Researcher: The target here is a phage head-tail adaptor, and the chosen site asks for several kinds of chemistry at once. P15, P17 and F25 make a greasy, uneven patch. R70 and R71 bring positive charge to one side, E83 is an acid that wants a basic partner, and Q50, H100 and Y102 form a more polar edge. One small binder has to satisfy them all.

Target, phage head-tail adaptor: MKIGKMDKRITLLRPIPSEDGYGGFHTDYEEEGKIWAQVIQTNYAEQEAQGTLMNREQLRLKIRPRKDIRRGWQFKLSGEIYEIETVDNTYRDSTTLIVHRYEQGV

Starting binder, a nanobody: QVQLQESGGGLVQAGGSLRLSCAASGNTSDISSMGWYRQAPGKEREFVAGIFYDAPAYADSVKGRFTISRDNAKNTVYLQMNSLKPEDTAVYYCAAKKRYSSEEYWGQGTQVTVSS

Backbone model:
């Protein structure tokens, strides 16, 4: 079945418990499946991360409606990993995701 | 800077329950993880329970007895401790970490004592 303008295949990654000894601050991920998405906006900005300025790529994506995705989930798109920061379910016919990743500047 | 304040510790008989709270204040934006560690006299500090956004994790020794929860609006994490055992006696420390930061924030600890 054709999903209209949803032409990107993403692999969802759900955060799962990690028993990483001291610290408890590592998160593991489990593949939750693959879905279709539409990238509707791409933005770039410099932002400090781990004490260093890095380029922050932010995407706005549209996917079919679902209620299980939460902040902190990730997905793979074209070999890159993005982390979900906002899940917007205000529209009944779609879910909108705001996601980011950091990349080295050129 | 983030400051963490624990509360809810005390003395309880074995089999009893306590609820710990840890409130974060200061620059609390982007705290991705909060959790609890404990240290008994003469022992190393050990992980008890933590929560990454909405995803909880527990040490094996407390699974099924302890429940961690988080109120993101208040930047507060709770540890419900049920079926307490004398070996749960320790100073319990709250900890927090911001996403993409190596810096860890720690509370001063709250004593939990479980009498047999």

Modeller: Nanobody residues are counted straight along the chain, not in an antibody scheme. Everything here, structures and rankings alike, is computed by a model; nothing is measured.

Researcher: What does the starting binder place where?

Modeller: S33, Y37, A95 and K97 pack on the target's F25. In CDR2, F52 covers P15, T27 and G72, Y53 lies on R71 and G72, and A57 meets P17. In CDR3, R99 forms a salt bridge with E83, while Y100 hydrogen-bonds to E83 and H100 and packs on H100 and Y102. That is the first baseline.

Researcher: The first variant is Y53T+R99H. It changes the CDR2 tyrosine over the target's R71 and G72, and the CDR3 arginine paired with E83. What happens?

Modeller: It ranks far lower, and the baseline stays. The model finds no placement it trusts, so there are no new contacts to read. Threonine has no ring and histidine is a weaker positive charge, so either loss could matter; the pair can't separate them.

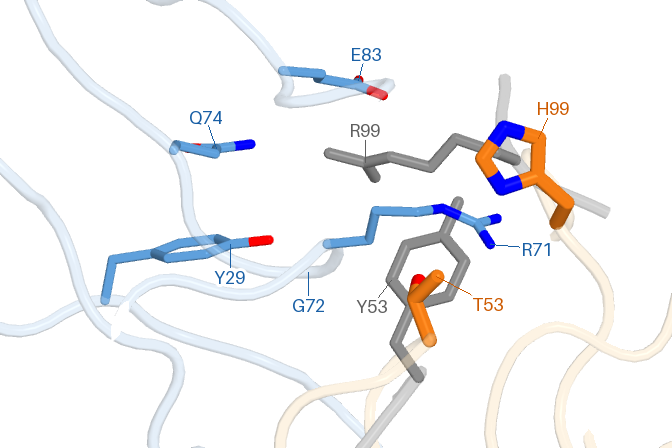
Close-up of Y53T and R99H near the target's Y29, R71, G72, Q74 and E83, with old side chains gray, new ones orange and target residues blue. Here and below, any dashes link polar atoms that lie close in one sampled model; the text counts only contacts that most of the models share.

Researcher: Next is D54S, alone. D54 sits in CDR2 and only brushes the target's R70. Does so light a contact matter?

Modeller: By prediction, yes: this variant ranks far lower and isn't carried forward. Again the binder has no dependable pose. Serine is neutral, so the likely cost is an acid lost beside the target's basic R70 and R71.

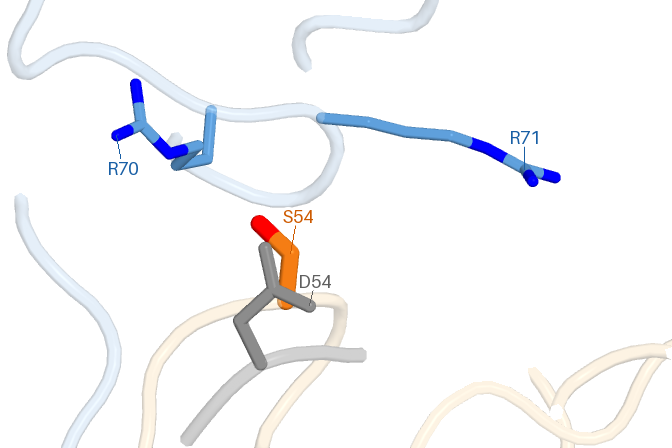
Close-up of D54S with the target's R70 and R71.

Researcher: Then P56L+S101V. P56, in CDR2, grazes the target's P17, and S101, in CDR3, grazes Q50. Both mutations add greasy bulk.

Modeller: The pair ranks lower, so the baseline holds. L56 and V101 touch P17 and Q50 as lightly as before. Elsewhere, F47 now packs on the target's E19, A55 packs on P17 and Y100's backbone hydrogen-bonds to Q50, but Y100 no longer packs on H100. That mix of gains and one loss doesn't explain the drop.

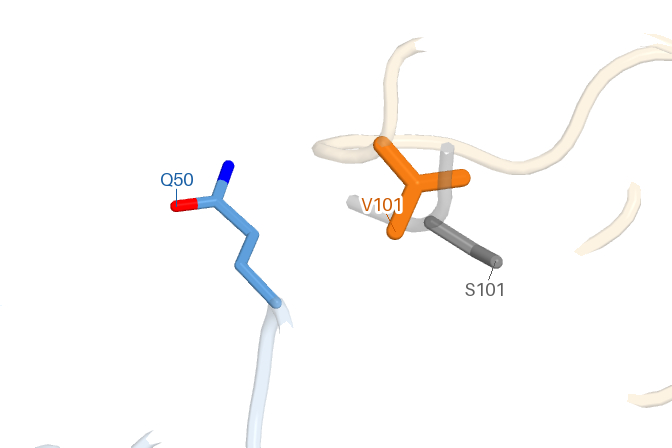
Close-up of S101V with the target's Q50.

Researcher: Position 56 returns by itself as P56S: a small polar side chain in place of the proline that grazes the target's P17.

Modeller: This one ranks higher and becomes the baseline. S56 still only skims P17, but the whole pose shifts: F47 packs on the target's E19, F52 reaches P17, and D54 now packs on R70. The benefit probably comes through those neighbours rather than serine's own touch.

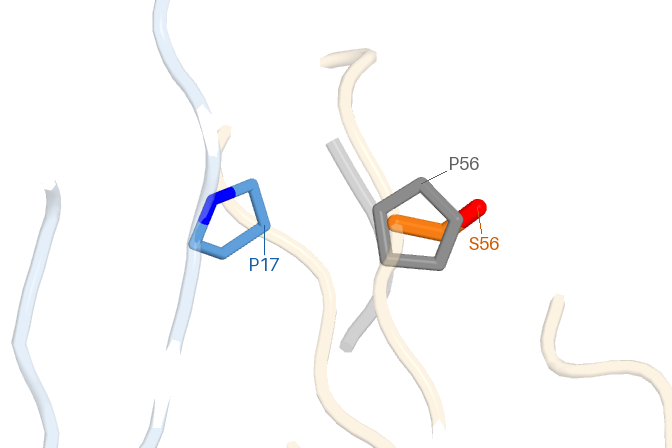
Close-up of P56S with the target's P17.

Researcher: On that baseline comes G50N+D54S. G50 lightly touches the target's P17, and D54 packs on R70.

Modeller: It is predicted to bind far worse, and is dropped. No reliable pose emerges. D54S alone had a similar result on the earlier baseline, which fits a need for negative charge near R70; what G50N adds can't be told.

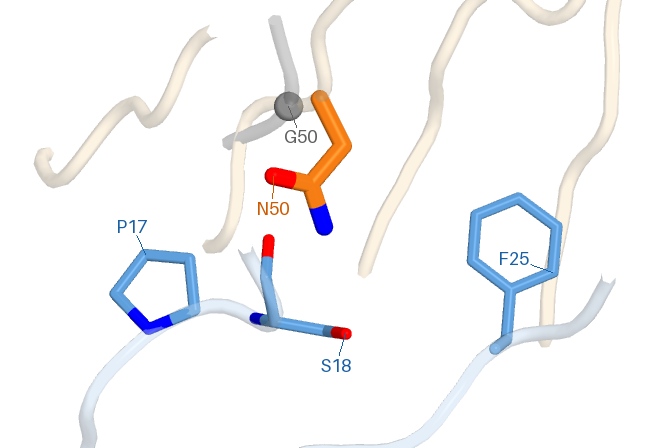
Close-up of G50N with the target's P17, S18 and F25.

Researcher: S56Y+Y100L next. S56 skims the target's P17, while Y100 hydrogen-bonds to H100 and packs on H100 and Y102.

Modeller: The variant ranks far lower, again without a pose to rely on, so the baseline is unchanged. Leucine is greasy but can't make a side-chain hydrogen bond to H100, a plausible cost. The large tyrosine at 56 may hurt too.

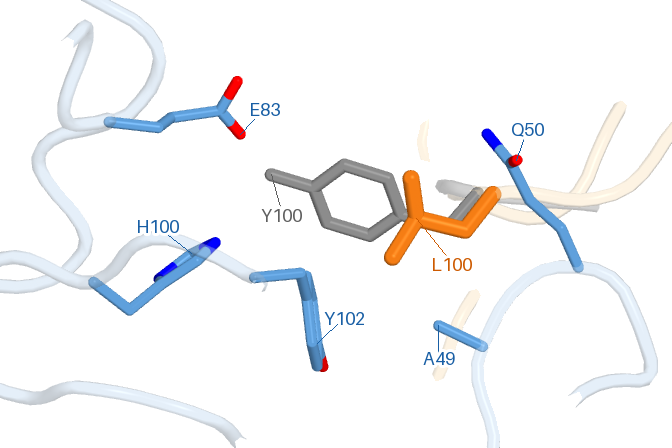
Close-up of Y100L, laid onto the earlier design's pose, with the target's A49, Q50, E83, H100 and Y102.

Researcher: How about A57W+A95M? Both alanines are small: A57 packs on the target's P17, A95 on F25.

Modeller: Far lower, and not kept. W57 does cover both P17 and F25, and F47 also gains F25, but M95 merely grazes F25. The pose moves, costing Y37's hydrogen bond to G24's backbone, F52's packing on P17 and D54's on R70. The added bulk probably displaces better-placed neighbours.

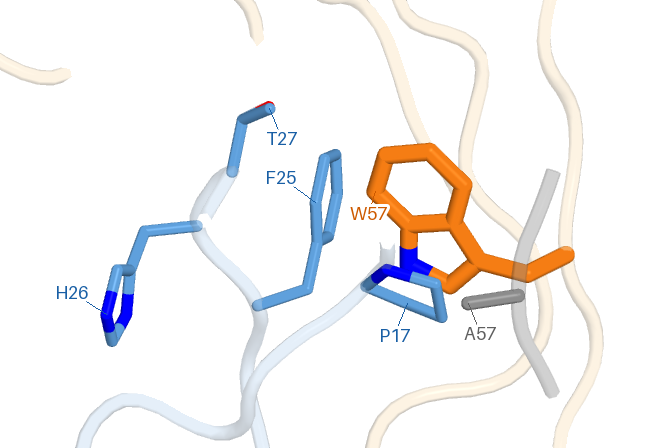
Close-up of A57W with the target's P17, F25, H26 and T27.

Researcher: Y53Q+E104M comes next. Y53 packs on the target's R71 and G72; E104, late in CDR3, lightly touches G23, G24 and F25.

Modeller: The prediction is far worse binding, with no settled pose, and the baseline stays. Glutamine lacks tyrosine's aromatic ring, which may weaken the cover over R71 and G72. E104M could share the blame.

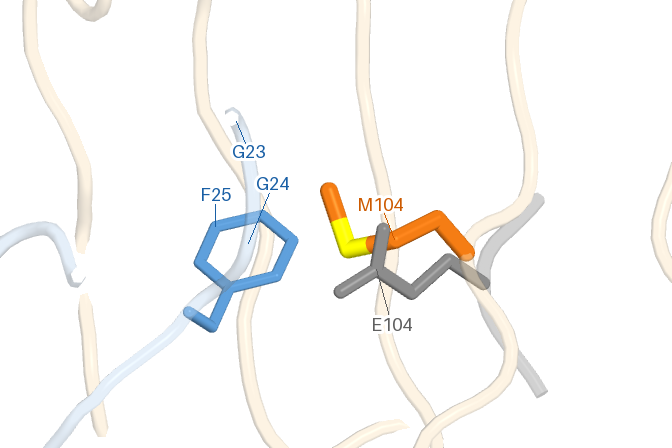
Close-up of E104M, laid onto the earlier design's pose, with the target's G23, G24 and F25.

Researcher: S101G+E104P also changes CDR3. S101 has no steady contact with the target, and E104 still just brushes G23, G24 and F25.

Modeller: Together they rank higher and join the baseline. G101 still has no steady contact, and P104 brushes only G23 and G24. A55 stops packing on the target's P15, and Y100 on H100. On contacts alone this should look no better, so the gain is unexplained, and the two mutations can't be separated.

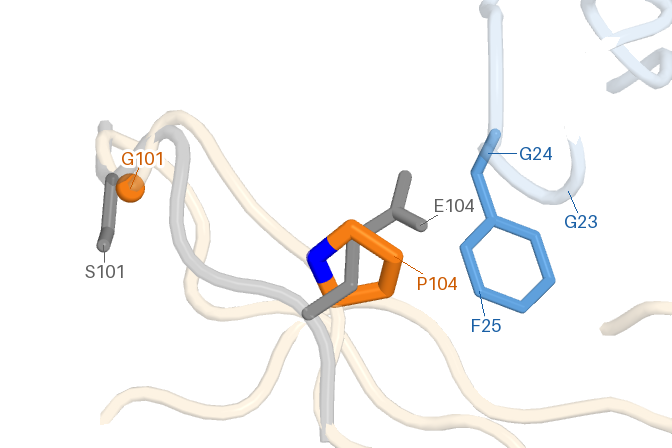
Close-up of S101G and E104P with the target's G23, G24 and F25.

Researcher: Now F52Y+S56P. F52 packs on the target's P15, P17, T27 and G72, and S56 skims P17.

Modeller: This variant ranks lower, so F52 and S56 remain. Y52 keeps P15, P17 and T27 but loses G72, and P56 still skims P17. A95 and K97 also come off the target's F25. Restoring proline reverses a change that had helped by itself, so it may explain part of the drop; F52Y's share is open.

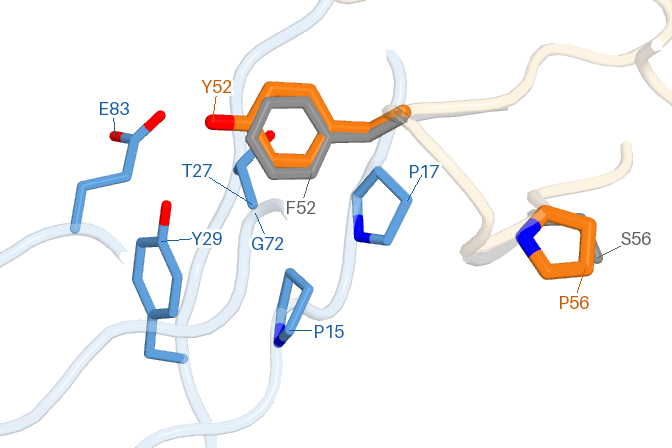
Close-up of F52Y and S56P with the target's P15, P17, T27, Y29, G72 and E83.

Researcher: Y53H+Y100Q alters two tyrosines. Y53 covers the target's R71 and G72; Y100 packs on Q50 and Y102 and hydrogen-bonds to H100.

Modeller: It lands far lower, with no trustworthy pose and no change of baseline. Both replacements are polar, but neither has tyrosine's large ring with a hydroxyl, which may be what both places use. The pair hides which loss costs more.

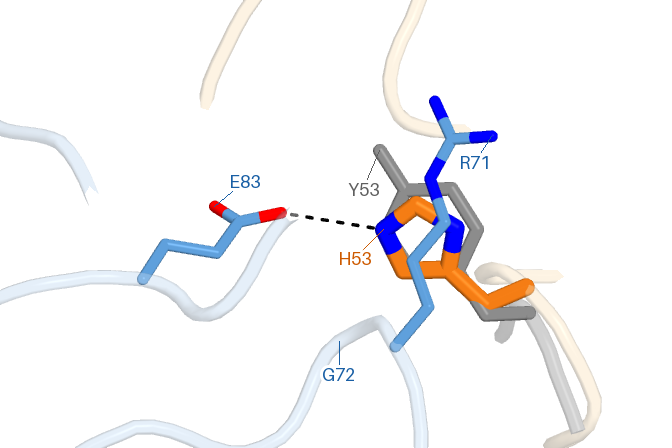
Close-up of Y53H with the target's R71, G72 and E83.

Researcher: R99F stands alone. R99 hydrogen-bonds to the target's Y29, and it packs on E83 and forms a salt bridge with it.

Modeller: Predicted binding is far worse, and R99 stays. The model can't place this variant with confidence. Phenylalanine has size but no charge, so the natural inference is that E83 loses its basic partner.

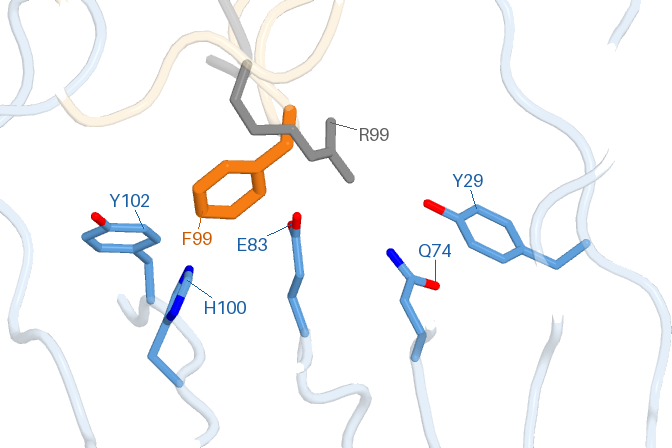
Close-up of R99F with the target's Y29, Q74, E83, H100 and Y102.

Researcher: Y53F+Y100P is gentler at one position, since F53 keeps the ring. Y53 packs on the target's R71 and G72, and Y100 on Q50 and Y102, with a hydrogen bond to H100.

Modeller: Even so, it ranks far lower, without a usable pose, and is set aside. Proline has no ring of tyrosine's kind and no side-chain hydrogen bond to offer H100, so Y100P is the likelier culprit. The pair doesn't prove Y53F harmless.

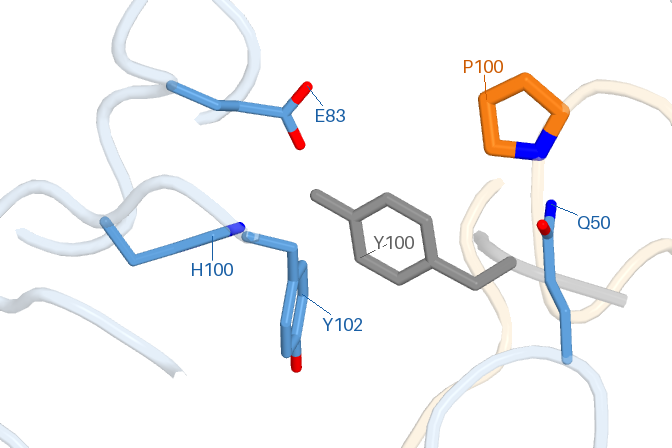
Close-up of Y100P, laid onto the earlier design's pose, with the target's Q50, E83, H100 and Y102.

Researcher: S33T+S102T adds a methyl group at each position. S33, in CDR1, packs on the target's F25; S102, in CDR3, has no steady contact.

Modeller: The pair ranks higher and becomes the baseline. T33 stays on F25, now joined by Y37 and F47, and T102 lightly touches Q50. The extra methyl at 33 may suit greasy F25, though S102T could contribute as well.

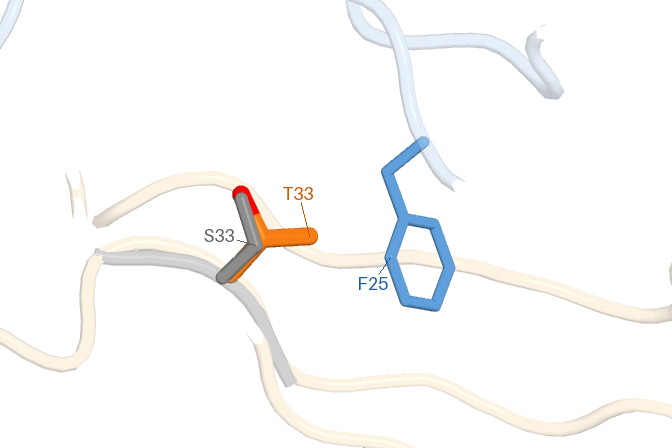
Close-up of S33T with the target's F25.

Researcher: The same region changes in T33P+G35S. T33 packs on the target's F25, and G35 grazes it.

Modeller: This variant is predicted to bind far worse, so T33 and G35 stay. P33 and S35 touch F25 just as before, yet Y37 and A95 leave F25 and F52 leaves P17. Proline stiffens the backbone and serine adds bulk where glycine had none; either might disturb those neighbours.

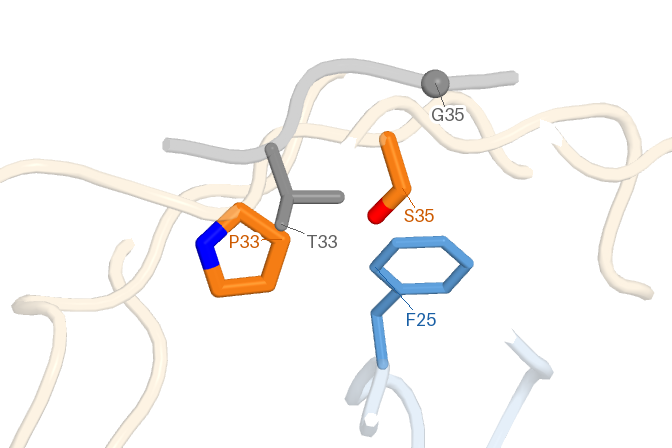
Close-up of T33P and G35S with the target's F25.

Researcher: A96I+K97R keeps the positive charge at 97. A96 makes no steady contact, while K97 packs on the target's F25.

Modeller: It ranks far lower, and the baseline holds. R97 forms a salt bridge with the target's D20, but its packing on F25 is gone, and so is A95's. I96 still has no steady contact. One new charge pair apparently doesn't repay the lost cover over F25.

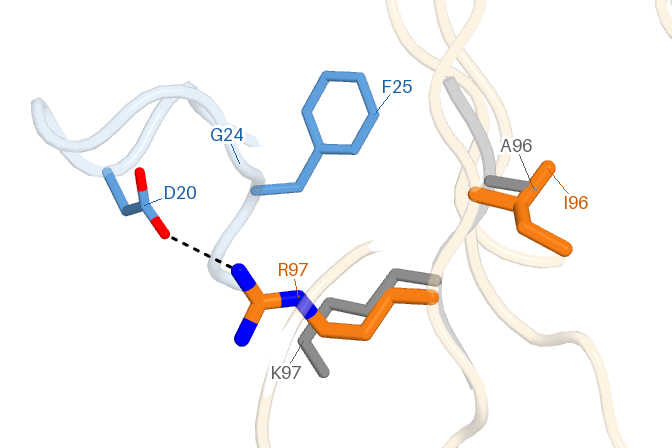
Close-up of A96I and K97R with the target's D20, G24 and F25.

Researcher: A95W+Y100L puts a large ring where A95 packs on the target's F25. It also replaces Y100, whose backbone hydrogen-bonds to Q50 and whose side chain packs on Q50 and Y102 and hydrogen-bonds to H100.

Modeller: The result is lower, though not drastically, and nothing is carried forward. W95 still packs on F25, but L100 keeps only Y102. Y37 loses F25 and swaps its hydrogen bond from G24's backbone to G23's, while F52 trades P17 for F25. Leucine's inability to replace the bond to H100 is a likely part of the cost.

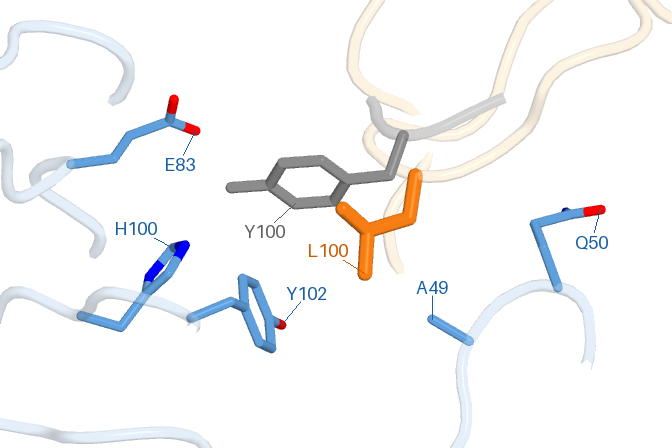
Close-up of Y100L with the target's A49, Q50, E83, H100 and Y102.

Researcher: With A96K+G101D, CDR3 gains a base and an acid. A96 has no steady contact, and G101 lightly touches the target's Q50.

Modeller: That variant ranks far lower and is rejected. K96 grazes F25 and D101 still grazes Q50, but R99 no longer packs on the target's E83 and Y100 loses its hydrogen bond to H100. The new charges may disturb CDR3; which one matters more is unknown.

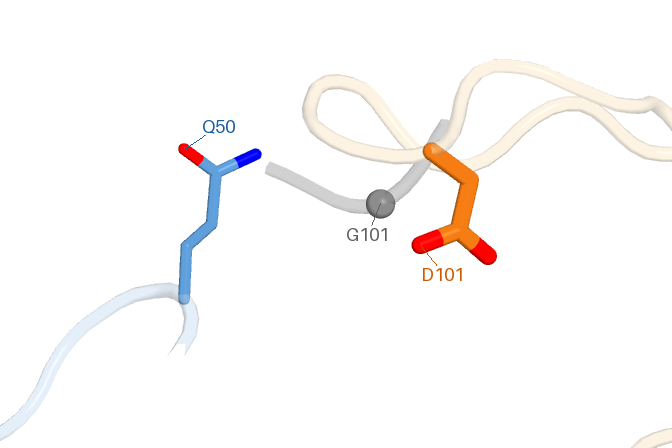
Close-up of G101D with the target's Q50.

Researcher: Last, A95H+R99P. A95 packs on the target's F25; R99 bonds to Y29 and pairs with E83.

Modeller: It falls far below the baseline. H95 has no steady contact, and P99 only grazes E83. Y37 gains a hydrogen bond to F25's backbone but stops packing on F25, as does K97, and Y100 loses its bond to H100. Proline has no charge to offer E83, which probably counts heavily.

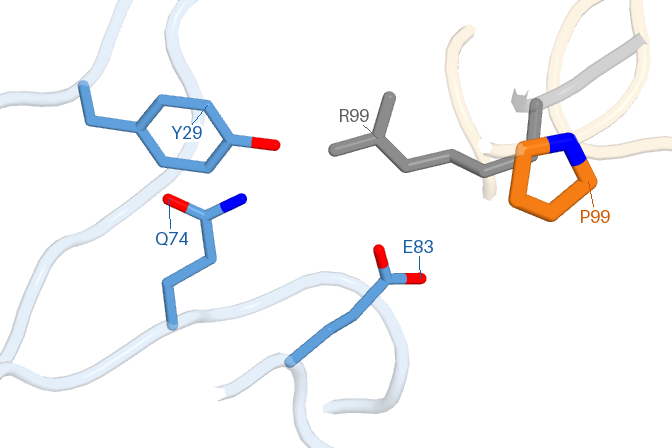
Close-up of R99P with the target's Y29, Q74 and E83.

Researcher: So which design finishes on top?

Modeller: The baseline set by S33T+S102T. Against the start it carries S33T+P56S+S101G+S102T+E104P, and it is predicted to bind far better.

Final binder: QVQLQESGGGLVQAGGSLRLSCAASGNTSDISTMGWYRQAPGKEREFVAGIFYDASAYADSVKGRFTISRDNAKNTVYLQMNSLKPEDTAVYYCAAKKRYGTEPYWGQGTQVTVSS

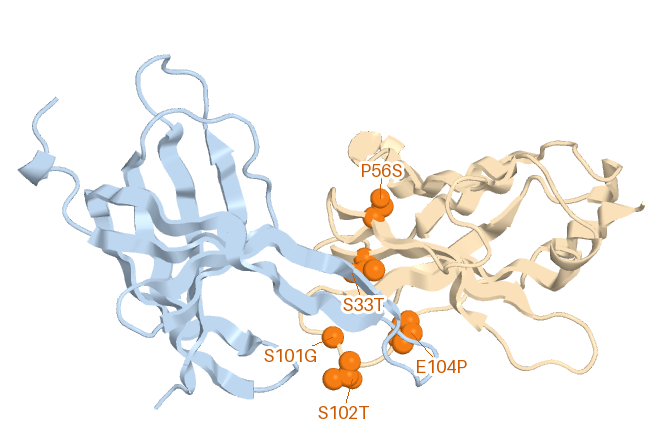
The whole final complex, with the target pale blue, the binder pale orange and the side chains that differ from the start shown as orange spheres.

Researcher: What, then, does this target want from a binder?

Modeller: The predictions favor a basic side chain at 99 to pair with the target's E83, and arginine is the one to keep: phenylalanine fails alone, and histidine and proline fail in pairs. They favor an acid at 54 beside R70, since serine ranks far lower alone and in a pair.

Researcher: And the aromatic positions?

Modeller: Keep tyrosine at 100, for the target's Q50, H100 and Y102, and at 53, over R71 and G72. Every replacement ranks lower, but always alongside another mutation, so the case is strong rather than closed. F52 suits the patch around P15 and P17; its one replacement, tyrosine, was also paired.

Researcher: What about F25?

Modeller: It wants close cover from several residues: T33, Y37, F47, A95 and K97. Small alanine looks safest at 95, since methionine, tryptophan and histidine all rank lower in pairs. Threonine at 33 is favored over serine, with S102T sharing the credit, while proline there is doubtful.

Researcher: And where contact is slight?

Modeller: Those positions still matter. Serine at 56 beats proline by itself, whereas leucine and tyrosine there sit in variants that rank lower. G101 and P104 are favored as a pair. Be wary of bulk at 50, 57 and 96, or new charge at 96 and 101, though none of these was tested alone. Above all, the predictions favor protecting the E83 and R70 charge pairings and the cover on F25 before reaching for new contacts.